Mutations in a minibinder against a Myxococcia CheX-like protein

The starting design was a 67-residue helical minibinder set against a chemotaxis phosphatase CheX-like domain-containing protein from Myxococcia. All structures and binding effects described here were computed, not measured.

Target: MTEPLAPDVVKGFLDVVVRYLRSTVGLEAVVAAIGEPTFSPHTIAVALDFQGDVRGPVTWVFPRPIALELVRRLRCEPDPPPETATDGATELANILTGRASEVLERHGFHCEFGVPRLHSGALPVGIAVRMTTANGPIDVVLSMAQTPAERHG

Starting design: MTKDEELDALVDEILEAAYRIMKNPLRSNPGSPETQARARRALAALRREAERKYRAIVEKAEREARQ

Here is the predicted structure of the unmutated complex.
Amino acid sequence: MTEPLAPDVVKGFLDVVVRYLRSTVGLEAVVAAIGEPTFSPHTIAVALDFQGDVRGPVTWVFPRPIALELVRRLRCEPDPPPETATDGATELANILTGRASEVLERHGFHCEFGVPRLHSGALPVGIAVRMTTANGPIDVVLSMAQTPAERHG
Amino acid sequence: MTKDEELDALVDEILEAAYRIMKNPLRSNPGSPETQARARRALAALRREAERKYRAIVEKAEREARQ
């Protein structure tokens, strides 16, 4: 029997994301809890797949300027080439997923996730959350399911 | 209640509702096309309601800031 992520787990996940964006990317993000991901030439979608006690994809949709800001900061490059936006988006997705997976571990879930992949096409059914920022919205779609955590508690 | 407190309460409300919508499909048959279609419709309805409530909270805060 599987269940979607519990609301308090999702809230913890988002809280870690907001804190990371502020501290490392210098970006204030406000969780609006509304979302319909916007796919355009100006966004990049990245998915990672969980396995273990939590299974299924998380999908991030980043504005290109936010992806480039990460490249700027991590590579100390004040004017990164536009084509590096995909590198920035995949690295940001990987970092955010890794930091948020610590929330899953704290709730007793043992899980791993794979390498980031660029996503195109329809998203799996999931909980879509929008985080508004001055540089555009960041959307995350949580299509993961958890096993009951009775043995882990 | 402040704008931030109202938005935080809205987030809690929406996450609880989304959990209930997703819980039934995953328990019965996560692969069923009919079950997924019902979940997509319910999630879409939830998003429309959430957008209305979000906008109302923001508009109220903007009116109060102008006073």
């Amino acid at each position: 029997m599987t269940e979607p992520l519990a609301p308090d787990v999702v809230k913890g996940f988002l809280d870690v994301v907001v804190r990371y964006l502020r501290s490392t990317v210098g970006l204030e993000a406000v969780v609006a809890a509304i979302g319909e991901p916007t796919f355009s030439p100006h966004t990049i979608a990245v998915a990672l797949d969980f396995q273990g006690d939590v299974r299924g994809p998380v999908t991030w949709v980043f504005p290109r300027p936010i992806a480039l800001e990460l490249v700027r900061r991590l590579r100390c490059e004040p004017d990164p080439p536009p084509e590096t936006a995909t590198d920035g988006a995949t690295e940001l997705a990987n970092i955010l997923t890794g930091r948020a997976s610590e929330v899953l571990e704290r709730h007793g879930f043992h899980c791993e996730f794979g390498v980031p992949r660029l996503h195109s096409g329809a998203l799996p059914v999931g909980i879509a959350v929008r985080m508004t920022t001055a540089n555009g919205p960041i959307d995350v779609v949580l299509s993961m399911a958890q096993t009951p955590a009775e043995r882990h508690g | 209640m402040t704008k931030d407190e109202e938005l935080d309460a809205l987030v809690d409300e929406i996450l609880e509702a989304a959990y209930r919508i997703m819980k039934n499909p995953l328990r019965s048959n996560p692969g069923s096309p009919e079950t997924q279609a019902r979940a997509r419709r319910a999630l879409a309805a939830l998003r429309r309601e959430a957008e209305r409530k979000y906008r109302a909270i923001v508009e109220k805060a903007e009116r109060e800031a102008r006073q």

The binder's first helix lay along the target's N-terminal segment, from Met1 to Lys11, and reached target Val125 and Ile127. Its second helix met the target strand and loop around Ala32 to Gly35, as well as Leu123 and Val125. This design was the first lead.

Trial 1 made Ala18→Ile where the first helix touched target Ile127. The result was a large decline in predicted binding. Isoleucine still met Ile127, but binder Leu15 and Arg40 lost contacts, suggesting that the added bulk disturbed a close fit.

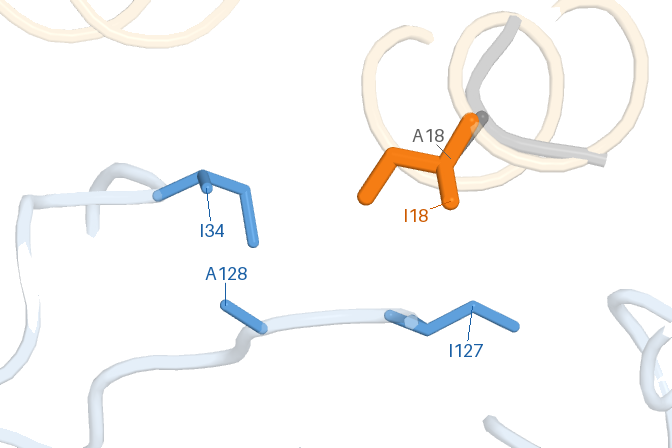
Ala18→Ile beside target Ile34, Ile127 and Ala128, with the old side chain gray, the new one orange and target residues blue. In every panel, a dashed line is a polar contact in that particular model; some don't hold up in repeat predictions, and the text doesn't count them.

Trial 2 made Ala50→Ser at a second-helix position that grazed target Ala33 and Ile34. Under this mutation, modelled binding was better, and the variant became the current lead. Serine hydrogen-bonded to the Ile34 backbone, probably adding a polar anchor at little cost in space.

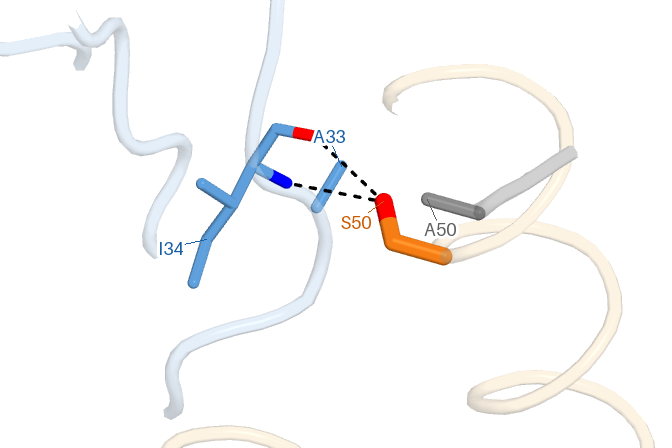
Ala50→Ser beside target Ala33 and Ile34.

Trial 3 combined Asp12→Arg, Glu16→Met and Ala39→Gln. The old residues respectively formed a salt bridge with target Lys11, touched Pro7 and brushed Val125. The binder's predicted hold stayed about the same, so the lead stood. The latter positions kept their contacts, while Arg12 placed a positive charge near Lys11, suggesting that this salt bridge was dispensable.

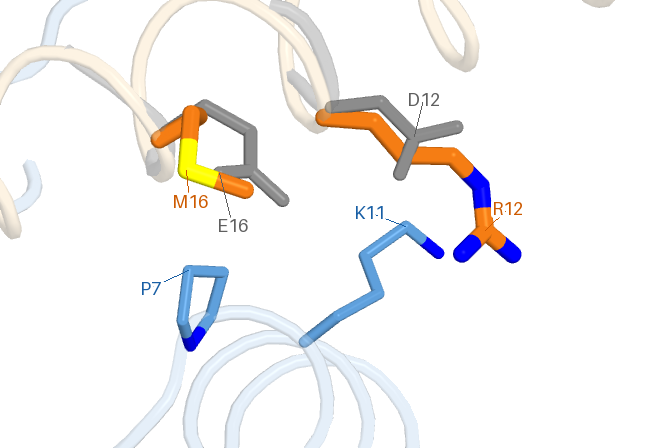
Asp12→Arg and Glu16→Met beside target Pro7 and Lys11.

Trial 4 combined Met22→Val, Leu43→Tyr and Ser50→Met. Met22 had lain against target Pro4 and Val125 to Ile127, Leu43 against Gly35 and Glu36, and Ser50 had bonded to Ile34. Computed binding fell sharply, and the set was dropped. Val22 kept the same neighbours and Tyr43 bonded to the backbone of target Gly126 and Ala128, but Met50 had no stable contact. Losing the serine's bond may have contributed.

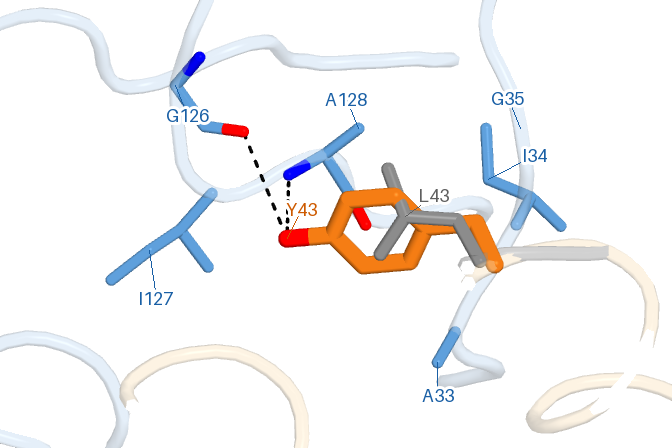
Leu43→Tyr near target Ala33 to Gly35 and Gly126 to Ala128, with the old binder superposed on the new pose.

Trial 5 made Ile14→His, Tyr19→Trp and Lys23→Arg. Ile14 had touched target Ile34, Tyr19 had covered Pro4 to Pro7 and hydrogen-bonded to Glu3, and Lys23 had touched Pro4. Predicted binding was essentially unaffected, and the lead remained. His14 still met Ile34, Trp19 kept only the prolines, and Arg23 gained a salt bridge with Glu3, so gains and losses may have cancelled.

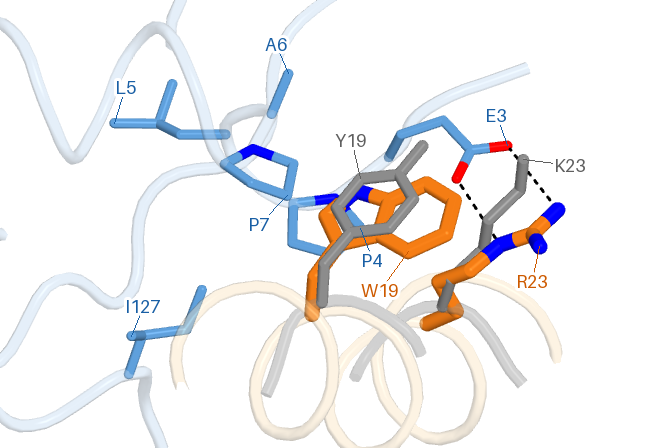
Tyr19→Trp and Lys23→Arg beside target Glu3 to Pro7 and Ile127.

Trial 6 made Ile14→Tyr, Arg40→Phe and Leu43→Lys. Ile14 had met target Ile34, and Leu43 Gly35 and Glu36, while Arg40 paired with Glu36, touched Val125 and bonded to the Leu123 backbone. The modelled hold loosened greatly, and the variant was discarded. The pose shifted, with Tyr14 bonding to the backbone of target Ile34 and Ala128, Lys43 meeting Ala33, and Phe40 disengaged. The loss of arginine's polar contacts was one plausible cause.

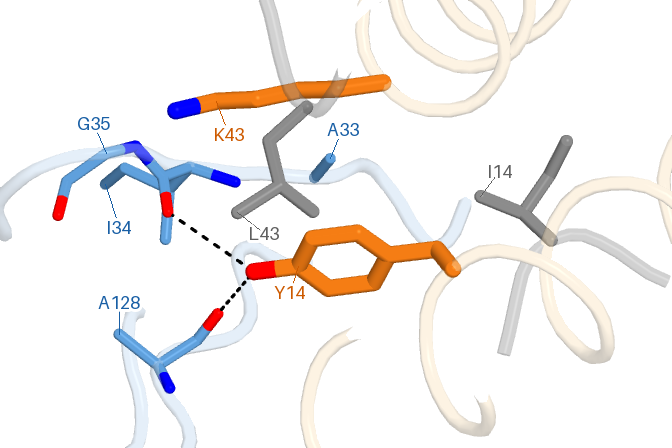
Leu43→Lys and Ile14→Tyr near target Ala33 to Gly35 and Ala128, with the old binder superposed on the new pose.

Trial 7 combined Asp8→Phe, Asp12→Tyr and Arg47→Leu. Both aspartates had paired with target Lys11, and Arg47 had run along Ala33 to Gly35, hydrogen-bonding to Thr38 and the Glu36 backbone. A steep decline in predicted binding followed, leaving the lead in place. No reliable pose emerged, possibly because polar anchors were removed from both helices at once.

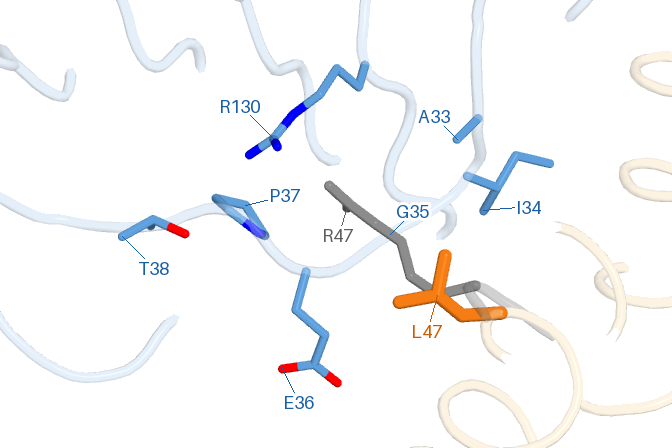
Arg47→Leu beside target Ala33 to Thr38 and Arg130.

Trial 8 made Val11→Thr, Lys23→Leu and Pro25→Phe. Val11 had touched target Val31 and Lys23 Pro4, while Pro25 had no lasting partner. Computed binding was better, and all three entered the current lead. Thr11 met target Lys11, Leu23 stayed on Pro4 and Phe25 reached Val125, although binder Tyr19 lost its bond to Glu3. Added nonpolar contact may have helped, but no mutation was isolated.

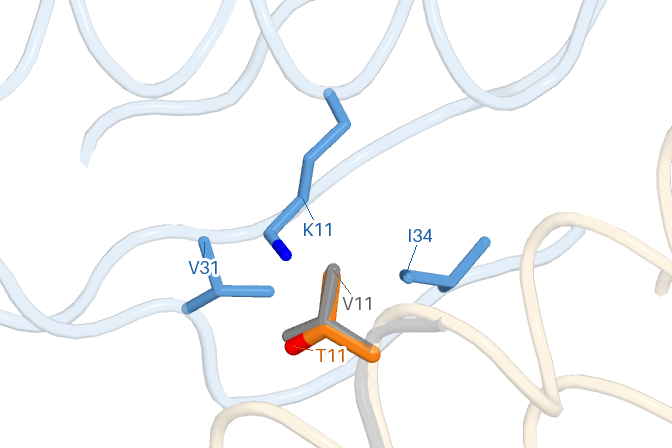
Val11→Thr beside target Lys11, Val31 and Ile34.

Trial 9 made Thr11→Tyr, Met22→Gln and Phe25→Gln, replacing residues that met target Lys11, the patch around Pro4 and Ile127, and Val125, respectively. The predicted hold weakened greatly, and none was kept. Tyr11 bonded to the target Val31 backbone, but Gln22 lost Val125 and Gly126, and Gln25 only skimmed Val125. Polar amides probably suited this hydrophobic surface poorly.

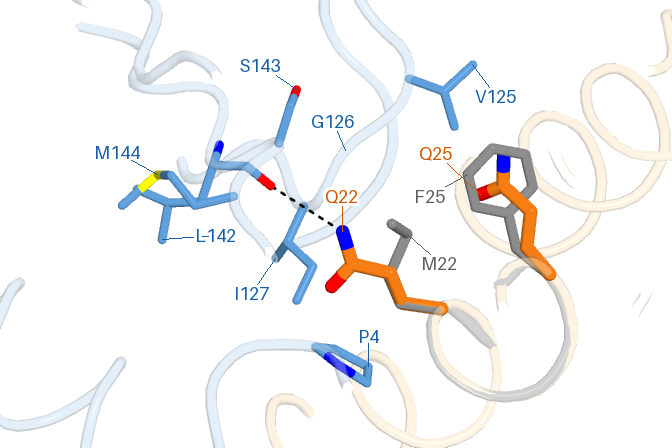
Met22→Gln and Phe25→Gln beside target Pro4, Val125 to Ile127 and Leu142 to Met144.

Trial 10 combined Glu16→Asp, Arg40→Leu and Glu51→Ile. Glu16 had touched target Pro7, Arg40 had linked Glu36, Leu123 and Val125, and Glu51 had grazed Ala32 and Ala33. Modelled binding declined markedly, so the lead stood. Asp16 and Ile51 made only marginal contact, and Leu40 retained just Val125. Binder Leu43 also lost Glu36, suggesting that the second helix had loosened from that loop.

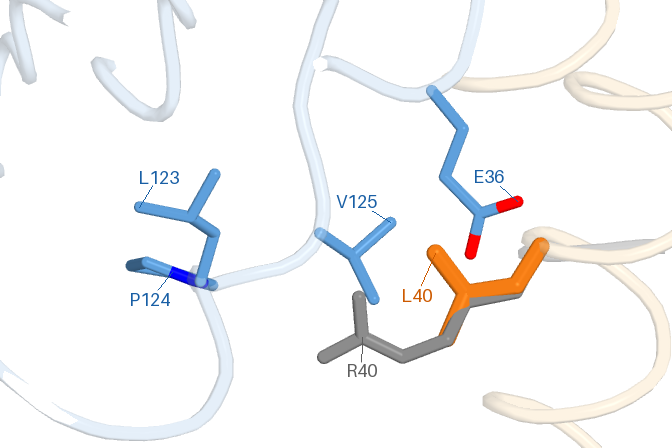
Arg40→Leu beside target Glu36 and Leu123 to Val125.

Trial 11 made Met22→Ile alone, at the position lying against target Pro4 and Val125 to Ile127. Predicted binding was far worse, and methionine was retained. The variant had no dependable pose. Together with the valine and glutamine variants, this suggested a need for a long, flexible, nonpolar side chain.

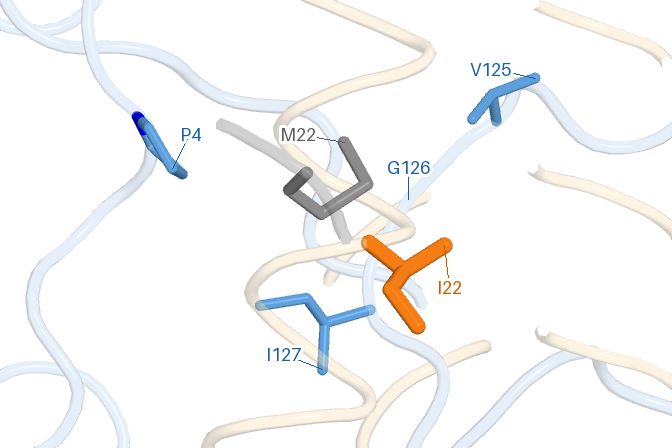
Met22→Ile near target Pro4 and Val125 to Ile127, with the variant superposed on the earlier pose.

Trial 12 made Glu16→Tyr, Arg40→Ser and Leu43→Pro. Glu16 had met target Pro7, and the other two had both engaged Glu36. The computed hold loosened severely, and the set was rejected. No credible pose was found. Serine lacks arginine's reach and charge, and proline may have distorted the second helix.

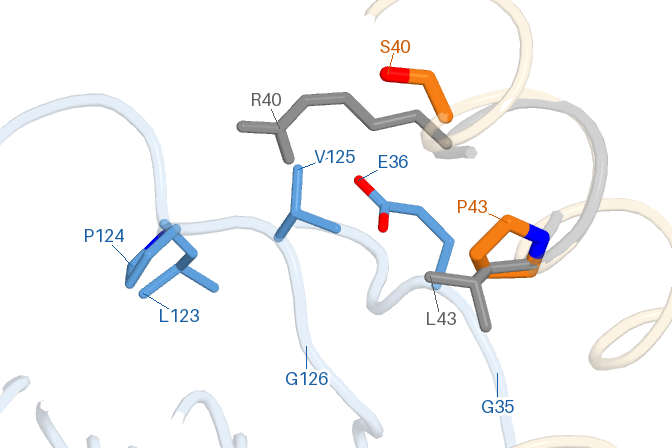
Leu43→Pro and Arg40→Ser near target Gly35, Glu36 and Leu123 to Gly126, with the variant superposed on the earlier pose.

Trial 13 combined Ile14→Met, Glu16→Arg and Leu43→Tyr, at positions touching target Ile34, Pro7, and Gly35 and Glu36, respectively. Predicted binding improved, making this the current lead. Met14 and Arg16 kept those partners, while Tyr43 extended to target Val125 and Gly126. Binder Met22 exchanged Val125 for Ser143, and Leu26 gained Ala145. The ring may have helped by bridging the target's loops, although its presence in trial 4 showed that context mattered.

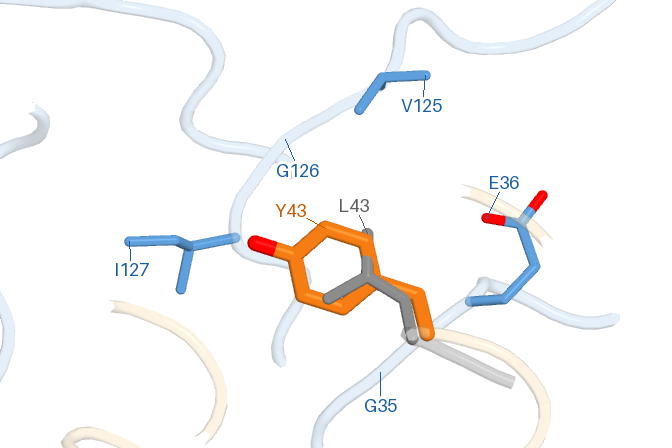
Leu43→Tyr beside target Gly35, Glu36 and Val125 to Ile127.

Trial 14 made Asp12→Tyr, Ala18→Trp and Ser50→Arg, whose old partners were target Lys11, Ile127 and Ile34. Modelled binding was much worse, and the lead was unchanged. Tyr12 touched Lys11 without a salt bridge, and Arg50 had no steady partner. Trp18 spread onto target Ile34 and Gly35 while binder Met22 lost Ile127 and Ser143, again suggesting crowding at position 18.

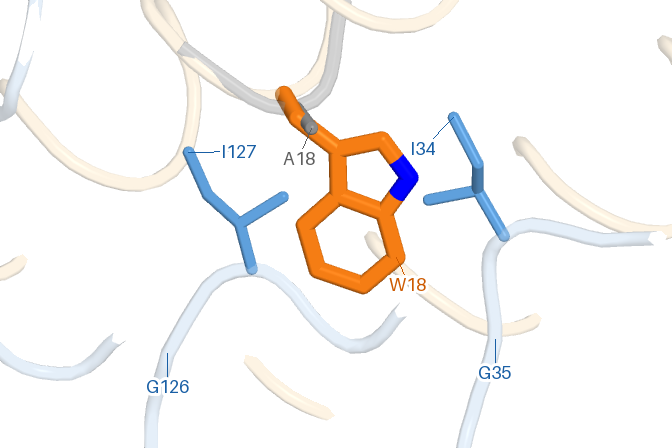
Ala18→Trp beside target Ile34, Gly35, Gly126 and Ile127.

Trial 15 made Tyr19→Lys, removing a ring that covered target Pro4 to Pro7. The predicted hold was about the same, and tyrosine stayed. Lysine still touched both prolines, so its aliphatic stem apparently sufficed.

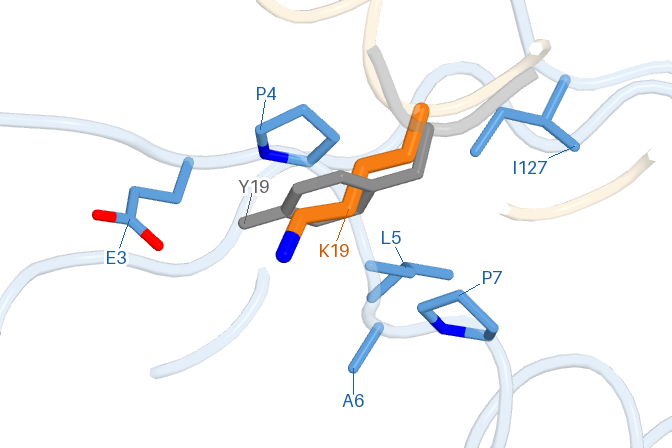
Tyr19→Lys beside target Glu3 to Pro7 and Ile127.

Trial 16 made Arg27→Lys where the first helix touched target Met1. There was no real shift in computed binding, and arginine stayed. Lysine made no persistent contact, implying that this peripheral interaction mattered little.

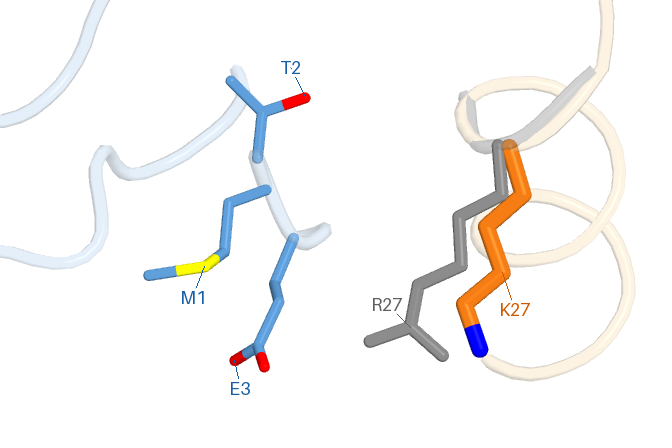
Arg27→Lys beside target Met1 to Glu3.

The best design came from trial 13 and carried Val11→Thr, Ile14→Met, Glu16→Arg, Lys23→Leu, Pro25→Phe, Leu43→Tyr and Ala50→Ser. It was confidently modelled on the target and predicted to bind far better than the start.

Final design: MTKDEELDALTDEMLRAAYRIMLNFLRSNPGSPETQARARRAYAALRRESERKYRAIVEKAEREARQ

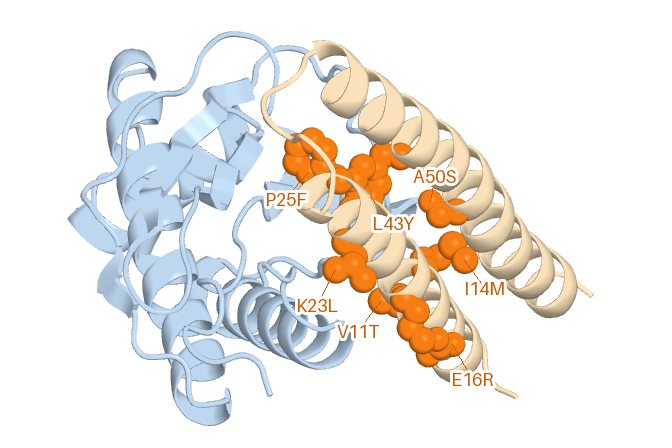
The final complex, with the target pale blue, the binder pale orange and side chains that differ from the start as orange spheres.

Overall, the predictions favored a small residue at binder position 18 against target Ile127, methionine at 22 between target Pro4 and the Gly126 loop, and serine at 50 bonding to the target Ile34 backbone. Single mutations supported each of these. Evidence from combined mutations also favored arginine at 40 and 47 for polar contacts around target Glu36, and hydrophobic or aromatic side chains at 23, 25 and 43 against target Pro4 and Val125. Binder positions 16, 19 and 27 tolerated some variation. The predictions argued against bulk at 18 or 50, branched or polar replacements at 22, and removal of either anchoring arginine.